# Designing an antibody against a LysR-family helix-turn-helix protein

The target is a LysR-family regulatory helix-turn-helix protein from Thermoactinomycetaceae, or possibly one domain of it.

Target sequence: MEIYQLRYFLTIVKCKNFTKAAKQLHITQPALSKQMKCLEEEMRQKLLLRTRKGVQLTPEGKLLKKHAETILMEVEKVNQYIKKESV

The site is mostly helical, combining residues near the target's N-terminus with a long stretch near its C-terminus and the tail beyond. The binder is an antibody Fv, with each chain numbered sequentially rather than by an antibody scheme.

Starting design: VH: EVQLVESGGGLVQPGGSLRLSCAASGFTFSYAFVHWVRQAPGKGLEWVAKINPAYGSAYYADSVKGRFTISADTSKNTAYLQMNSLRAEDTAVYYCSRGGSSSSRLLLAYWGQGTLVTVSS VL: DIQMTQSPSSLSASVGDRVTITCRASQDIYNFLAWYQQKPGKAPKLLIYSADSLKSGVPSRFSGSRSGTDFTLTISSLQPEDFATYYCQQDYSNYVYTFGQGTKVEIK

Backbone model:
Amino acid sequence: MEIYQLRYFLTIVKCKNFTKAAKQLHITQPALSKQMKCLEEEMRQKLLLRTRKGVQLTPEGKLLKKHAETILMEVEKVNQYIKKESV
Amino acid sequence: EVQLVESGGGLVQPGGSLRLSCAASGFTFSYAFVHWVRQAPGKGLEWVAKINPAYGSAYYADSVKGRFTISADTSKNTAYLQMNSLRAEDTAVYYCSRGGSSSSRLLLAYWGQGTLVTVSS
Amino acid sequence: DIQMTQSPSSLSASVGDRVTITCRASQDIYNFLAWYQQKPGKAPKLLIYSADSLKSGVPSRFSGSRSGTDFTLTISSLQPEDFATYYCQQDYSNYVYTFGQGTKVEIK
Repeated sequence: MEIYQLRYFLTIVKCKNFTKAAKQLHITQPALSKQMKCLEEEMRQKLLLRTRKGVQLTPEGKLLKKHAETILMEVEKVNQYIKKESV
Repeated sequence: EVQLVESGGGLVQPGGSLRLSCAASGFTFSYAFVHWVRQAPGKGLEWVAKINPAYGSAYYADSVKGRFTISADTSKNTAYLQMNSLRAEDTAVYYCSRGGSSSSRLLLAYWGQGTLVTVSS
Repeated sequence: DIQMTQSPSSLSASVGDRVTITCRASQDIYNFLAWYQQKPGKAPKLLIYSADSLKSGVPSRFSGSRSGTDFTLTISSLQPEDFATYYCQQDYSNYVYTFGQGTKVEIK
């Protein structure tokens, strides 16, 4: 599981659409879809369901969403407080 | 230049609702958090809520959890605070604040002027 | 929640004085501490982040330091524009931020 996959996952969840998420991420939709398939294969669970109403989360996807938000927050804290870039 | 402008404050009865807006300009879209911070008359600062506009992830102080909802519309560069079931103790000036770019995304680096919410019968 | 205990609640000082304000966290927050200045009728202004880093444009007479869970804001030579209320704030928690109760710096 890679940090960039968690960013991709959360972007899809927010956008509810793979094409919109790919545009926001500046990657192709096939590349984004491949990374989500790789993530789901590694987790051995479906995380996302593509429905007529857009993308929805499985129960496992909801669990991952909560933890991915926390992981990415910790990444931001590391960047902010260790790098000490000028504000 | 970065500017944040709050609006939507006013007088409301207990149990009522208001929606505050925080319009931003001088930003490109980023992963910077947007915060709401309030200050009751003559009192200190109280953090209320934050949202990551990129992911929609929202977090709340216990004092407002279940009653307030923070949201963001990235197409309008605007964040909102929906306040329901208002109480007298919610009377305050409400500030929005935003993180900066890159490694300052979590900070309360930029502040608006505030908008007054008065909850009184 | 992480409580921030700020002291003193107020102080009186003259222009040119060295002013020290302290803030204690209820648990270890590492360097995840910011200081704000607020003048009457105005929004707060970020002075210091990450315990000891000055925000751009903040005068060098302001400094921050940390010893364990104790944090200090120092104004080396108080100026007329420094009469204000100062707040500390922890941003260690992923969920809830908390402010100290504030320290009012008044003219003697």

Every structure and binding effect described here is computed, not measured. Antibody residues are marked heavy or light, and all others belong to the target. Each step makes replacements in the parent, the best design so far, which changes only when a variant ranks higher.

## Heavy CDR2 and the interface edges

Step 1. What follows from heavy A54→R, heavy S104→N and light Y49→N?

Prediction: The variant ranks lower than the starting design. Heavy A54 only grazes K14 and Q24; arginine makes backbone hydrogen bonds with them but brings its positive charge near R7. In the framework, light Y49 lies against V87 and hydrogen-bonds to the tail's backbone, which asparagine scarcely reaches. Heavy N104, in CDR3, keeps the contact with V87. Repulsion and a looser hold on the tail may both contribute.

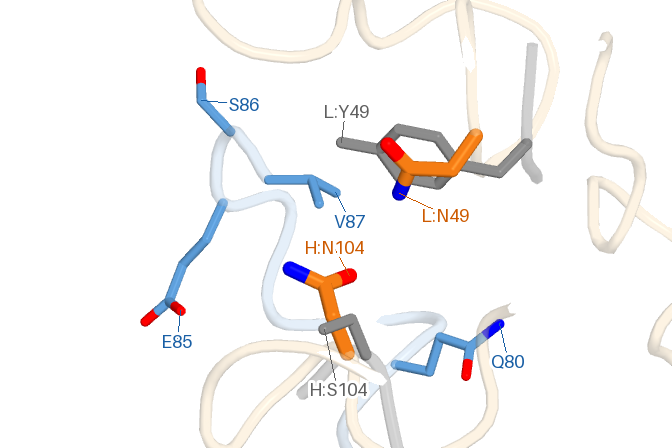
Light Y49→N and heavy S104→N near Q80, E85 and V87, with old side chains gray, new ones orange and target residues blue. Only one of the repeated predictions is pictured each time, with dashes for its possible hydrogen bonds; the text goes by what most predictions agree on, which may be fewer bonds.

Step 2. What does heavy Y55→S do?

Prediction: It is predicted to weaken binding greatly. The tyrosine, in CDR2, rests against L10 and L72, whereas serine cannot be placed with confidence. This leucine patch probably needs a large side chain to cover it.

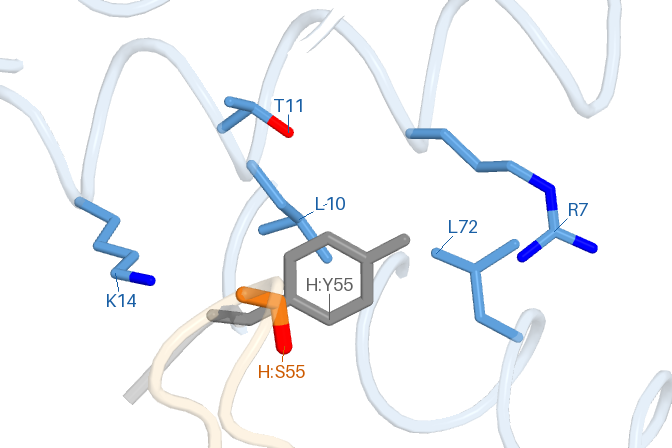
Heavy Y55→S beside R7, L10, K14 and L72.

Step 3. How do heavy Y59→W and light D91→N fare?

Prediction: Predicted binding is stronger, and this design becomes the parent. Tryptophan keeps the tyrosine's contact with M73 and offers the methionine a broader ring. Light D91, in CDR3, brushes Q80, while asparagine has no lasting contact. Heavy A54 also gains a backbone hydrogen bond to Q24. Either better packing or the removal of a charge could be responsible.

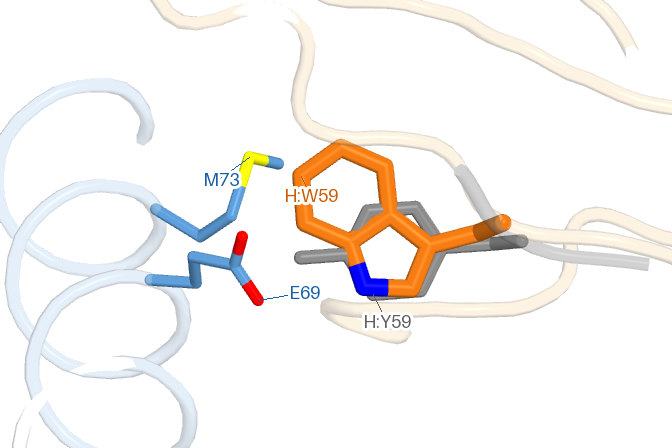
Heavy Y59→W beside E69 and M73.

## The long helix and its flanks

Step 4. What is the effect of heavy L106→M with light F32→Y?

Prediction: Predicted binding is about the same, so neither is kept. Heavy L106, in CDR3, spans M73, E76, K77 and Q80, while methionine retains only E76 and K77. In CDR1, light Y32 preserves the ring's contacts with K77 and Y81 and adds a hydrogen bond to the K77 backbone. A loss and a gain may cancel.

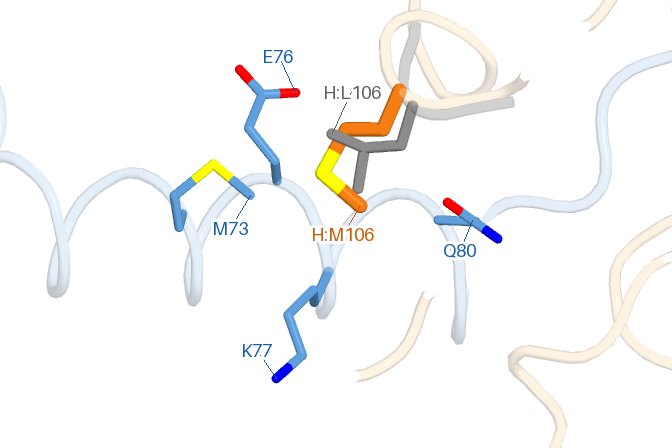
Heavy L106→M among M73, E76, K77 and Q80.

Step 5. What happens with heavy L107→T, light Y49→E and light N94→S?

Prediction: Together they are predicted to weaken binding. Heavy L107 and light Y49 both lose contact with V87, and the backbone hydrogen bond between light S56 and V87 disappears. In CDR3, light S94 still meets M73 and bonds to E74, but lacks the asparagine's hydrogen bond to K77. The cost could arise at the tail, the helix or both.

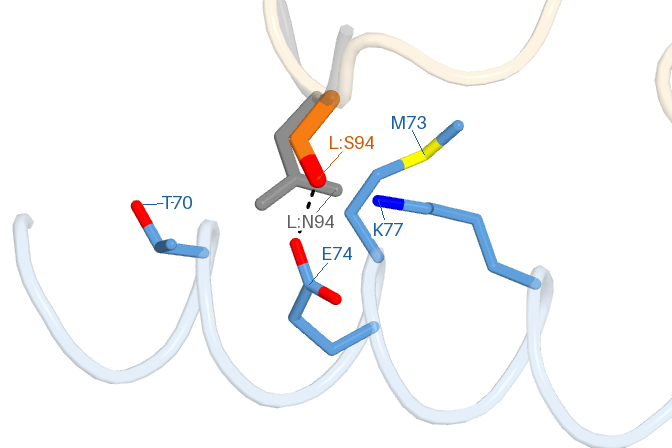
Light N94→S near T70, M73, E74 and K77.

Step 6. How does heavy F33→Y with heavy G56→D compare with the parent?

Prediction: The two designs rank about level, and the parent stays. Either ring at heavy 33, in CDR1, sits against M73. In CDR2, aspartate lies against K14, which glycine hardly reaches. These contacts alone do not show why the pair brings no gain.

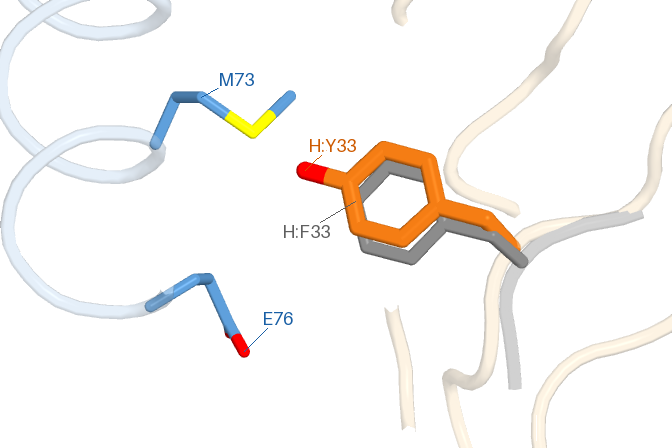
Heavy F33→Y beside M73 and E76.

Step 7. What does heavy G56→D do alone?

Prediction: It is predicted to strengthen binding and is carried forward. Aspartate again supplies a side chain against K14. Its negative charge plausibly suits the lysine, although no salt bridge is seen. Comparison with step 6 suggests that heavy F33→Y cancels this benefit.

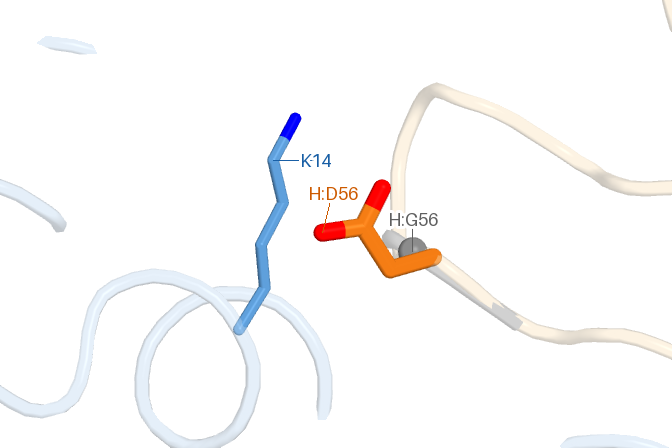
Heavy G56→D beside K14.

Step 8. What comes of heavy F29→D, heavy A54→S and heavy S104→K?

Prediction: The design ranks higher and is the new parent. Heavy S54 makes a backbone hydrogen bond with Q24, which alanine only skims in the parent. Heavy K104 trades the serine's faint contacts with Q80 and V87 for a salt bridge to E85. Neither residue at heavy 29, in CDR1, holds a target contact.

Elsewhere, heavy Y31 gains contact with Q24, light Y30 with Y81 and light F32 with Q80, while heavy L106 leaves M73 and light Y49 loses its hydrogen bonds to the tail. The salt bridge is an appealing explanation, but no replacement is tested separately.

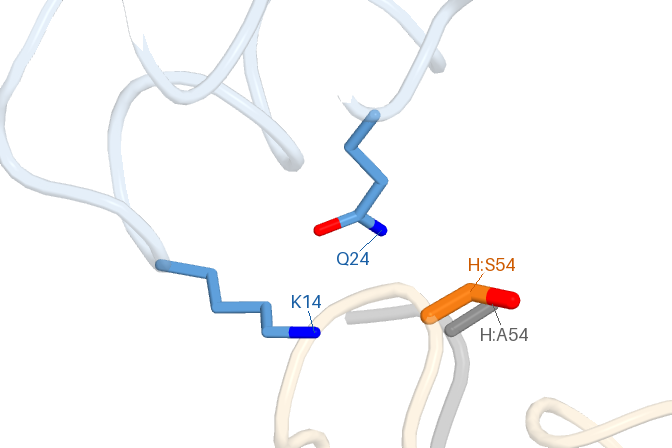
Heavy A54→S beside K14 and Q24.

## Around M73 and K77

Step 9. What results from pairing heavy F33→Y with light F32→Y?

Prediction: Predicted binding is weaker. Heavy Y33 keeps the contacts with M73 and E76, while light Y32 bonds to the K77 backbone but leaves Q80. Heavy L106 and heavy L107 gain helix contacts, yet heavy Y31 and heavy S54 both release Q24. The added hydroxyls may shift how the antibody sits.

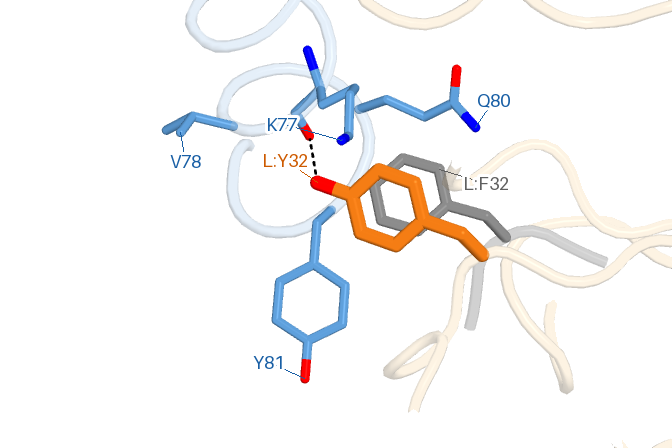
Light F32→Y near K77, Q80 and Y81.

Step 10. And if heavy F33→Y comes with heavy L106→M?

Prediction: This pair ranks lower than the parent. The tyrosine only brushes M73 and E76, where phenylalanine rests against both. Methionine reaches M73 and keeps E76 but gives up K77 and Q80. The parent's hydrogen bond from heavy Y55 to R7 also goes, suggesting a disturbance that spreads beyond the long helix.

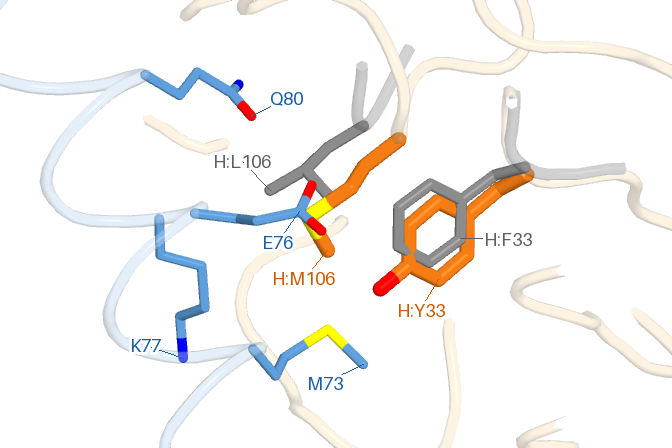
Heavy L106→M and heavy F33→Y among M73, E76, K77 and Q80.

Step 11. How do heavy F33→Y, heavy N52→I and light F32→Y perform together?

Prediction: They are predicted to weaken binding. Heavy Y33 loses E76, and heavy 52, in CDR2, has no stable contact before or after. Light Y32 keeps its neighbours and bonds to the K77 backbone, but light N94 loses its own bond to K77. New contacts from heavy S103 to K83 and light N91 to Q80 apparently do not compensate.

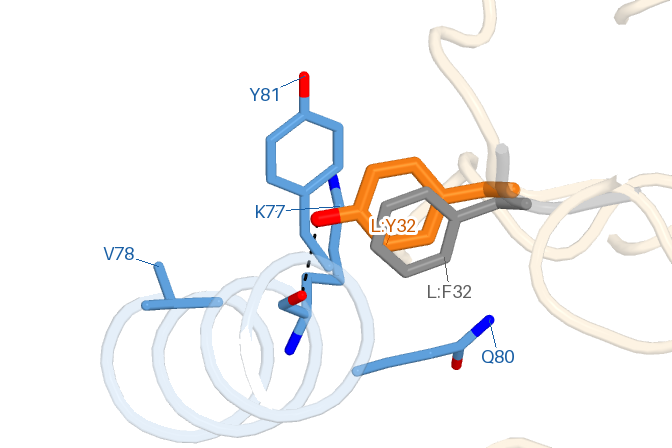
Light F32→Y with K77, V78, Q80 and Y81.

Step 12. What does heavy F33→Y do by itself?

Prediction: It ranks lower. The ring stays on M73 but leaves E76, and heavy Y55 loses its hydrogen bond to R7. Only a hydroxyl has been added, so this spot seems to accommodate it poorly. The same replacement may contribute to the declines in steps 9 to 11.

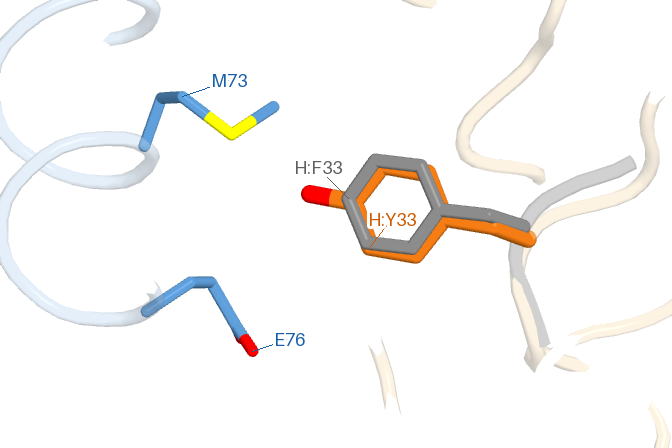
Heavy F33→Y next to M73 and E76.

Step 13. What follows from heavy S102→G, heavy L106→S and light Y97→R?

Prediction: Predicted binding is weaker with these CDR3 replacements. None of the new residues keeps a steady hold on the target. Heavy S102 and light Y97 have only glancing contacts to lose, with K83 and M73 respectively, but heavy L106 covers E76, K77 and Q80. Heavy F33 also comes away from the helix. Removing the leucine is a likely cause, though it is not isolated.

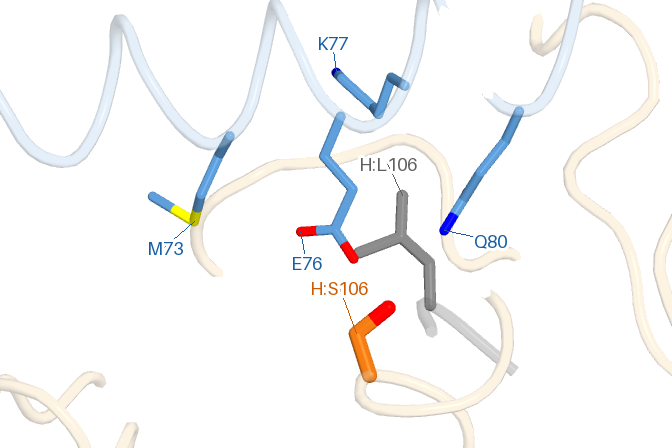
Heavy L106→S among M73, E76, K77 and Q80.

## The outer contacts and heavy CDR3

Step 14. What happens with heavy Y55→F, heavy D56→V and heavy L107→V?

Prediction: The variant ranks far lower. Phenylalanine still covers L10 and L72 but loses R7, having no hydroxyl to bond with it. Heavy V56 touches K14 without offering an opposite charge, and heavy 107 grazes Q80 either way. Heavy S54 loses its bond to Q24, while light D52 gains a salt bridge to K84. The result suggests that heavy CDR2 needs polar partners for the target as well as packing.

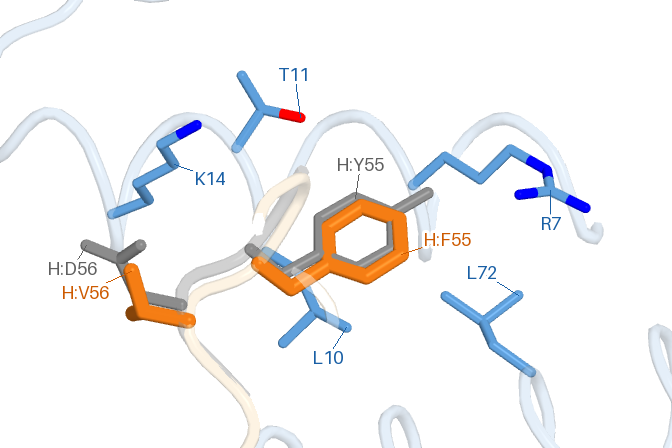
Heavy Y55→F and heavy D56→V near R7, L10, K14 and L72.

Step 15. How does light Y30→R fare?

Prediction: Predicted binding is essentially unchanged, and the parent is retained. Arginine lies against Y81 as this CDR1 tyrosine does, plausibly because its flat charged group also suits an aromatic neighbour. Q80 gains a hydrogen bond with light N91 and loses contact with heavy L106.

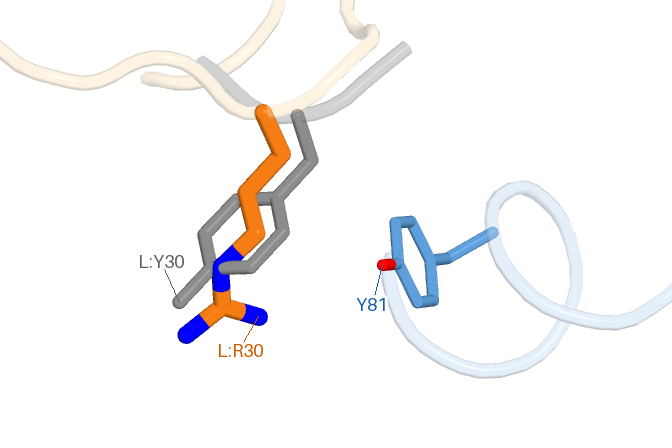
Light Y30→R beside Y81.

Step 16. What is the effect of heavy A109→E?

Prediction: It ranks about the same and is not adopted. Neither side chain at this CDR3 position makes lasting contact with the target, so the added charge probably has little to act on.

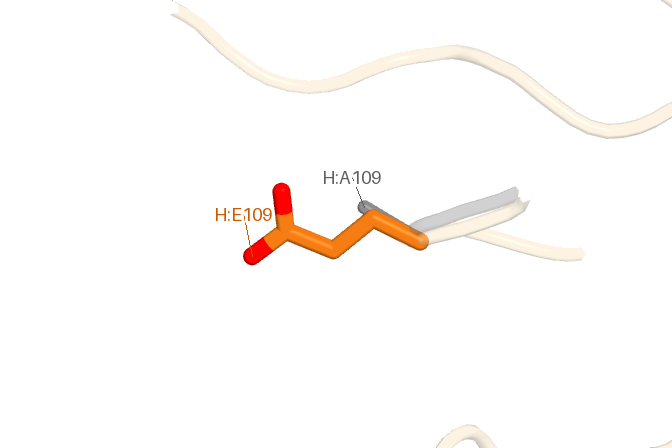
Heavy A109→E, with no target residue close enough to draw.

Step 17. What does heavy L106→F do?

Prediction: Predicted binding is much weaker. The ring keeps E76 and K77 and exchanges Q80 for M73. Meanwhile, heavy F33 loses E76, and heavy Y31 and heavy S54 part from Q24. A bulky, rigid ring may wedge the surfaces apart, even while making contacts of its own.

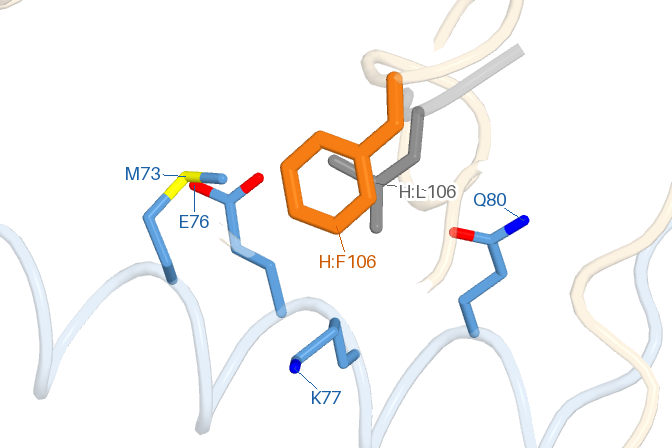
Heavy L106→F among M73, E76, K77 and Q80.

## What the target wants from a binder

The best design comes from step 8. It ranks far higher than the start, and its interface is predicted with confidence. It carries heavy F29→D, heavy A54→S, heavy G56→D, heavy Y59→W, heavy S104→K and light D91→N.

Final design: VH: EVQLVESGGGLVQPGGSLRLSCAASGFTDSYAFVHWVRQAPGKGLEWVAKINPSYDSAWYADSVKGRFTISADTSKNTAYLQMNSLRAEDTAVYYCSRGGSSSKRLLLAYWGQGTLVTVSS VL: DIQMTQSPSSLSASVGDRVTITCRASQDIYNFLAWYQQKPGKAPKLLIYSADSLKSGVPSRFSGSRSGTDFTLTISSLQPEDFATYYCQQNYSNYVYTFGQGTKVEIK

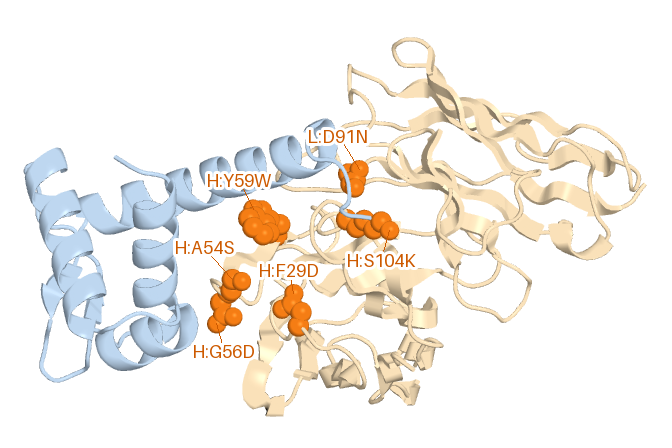
The final complex, with the target pale blue, the binder pale orange and side chains that differ from the start as orange spheres.

At the patch formed by R7, L10, K14 and L72, the predictions favor tyrosine at heavy 55, with a ring for the leucines and a hydroxyl for the arginine. They also favor aspartate at heavy 56 beside K14, the only gain traced to a single replacement.

Along the long helix, they favor closely fitted hydrophobic side chains: phenylalanine at heavy 33 and leucine at heavy 106. Heavy W59 covers M73, light F32 meets K77, Q80 and Y81, and light N94 hydrogen-bonds to E74 and K77. Positive charges meet the target's acids, with heavy R105 at E76 and heavy K104 at E85. Heavy W59, heavy S54 and heavy K104 are supported only as parts of combinations.

The predictions argue against serine at heavy 55, tyrosine at heavy 33 and phenylalanine at heavy 106. Less directly, they disfavor shrinking heavy 106, placing positive charge near R7, and removing the polar groups at heavy 55 and heavy 56. Light 30 and heavy 109 tolerate the replacements tried, without predicted benefit.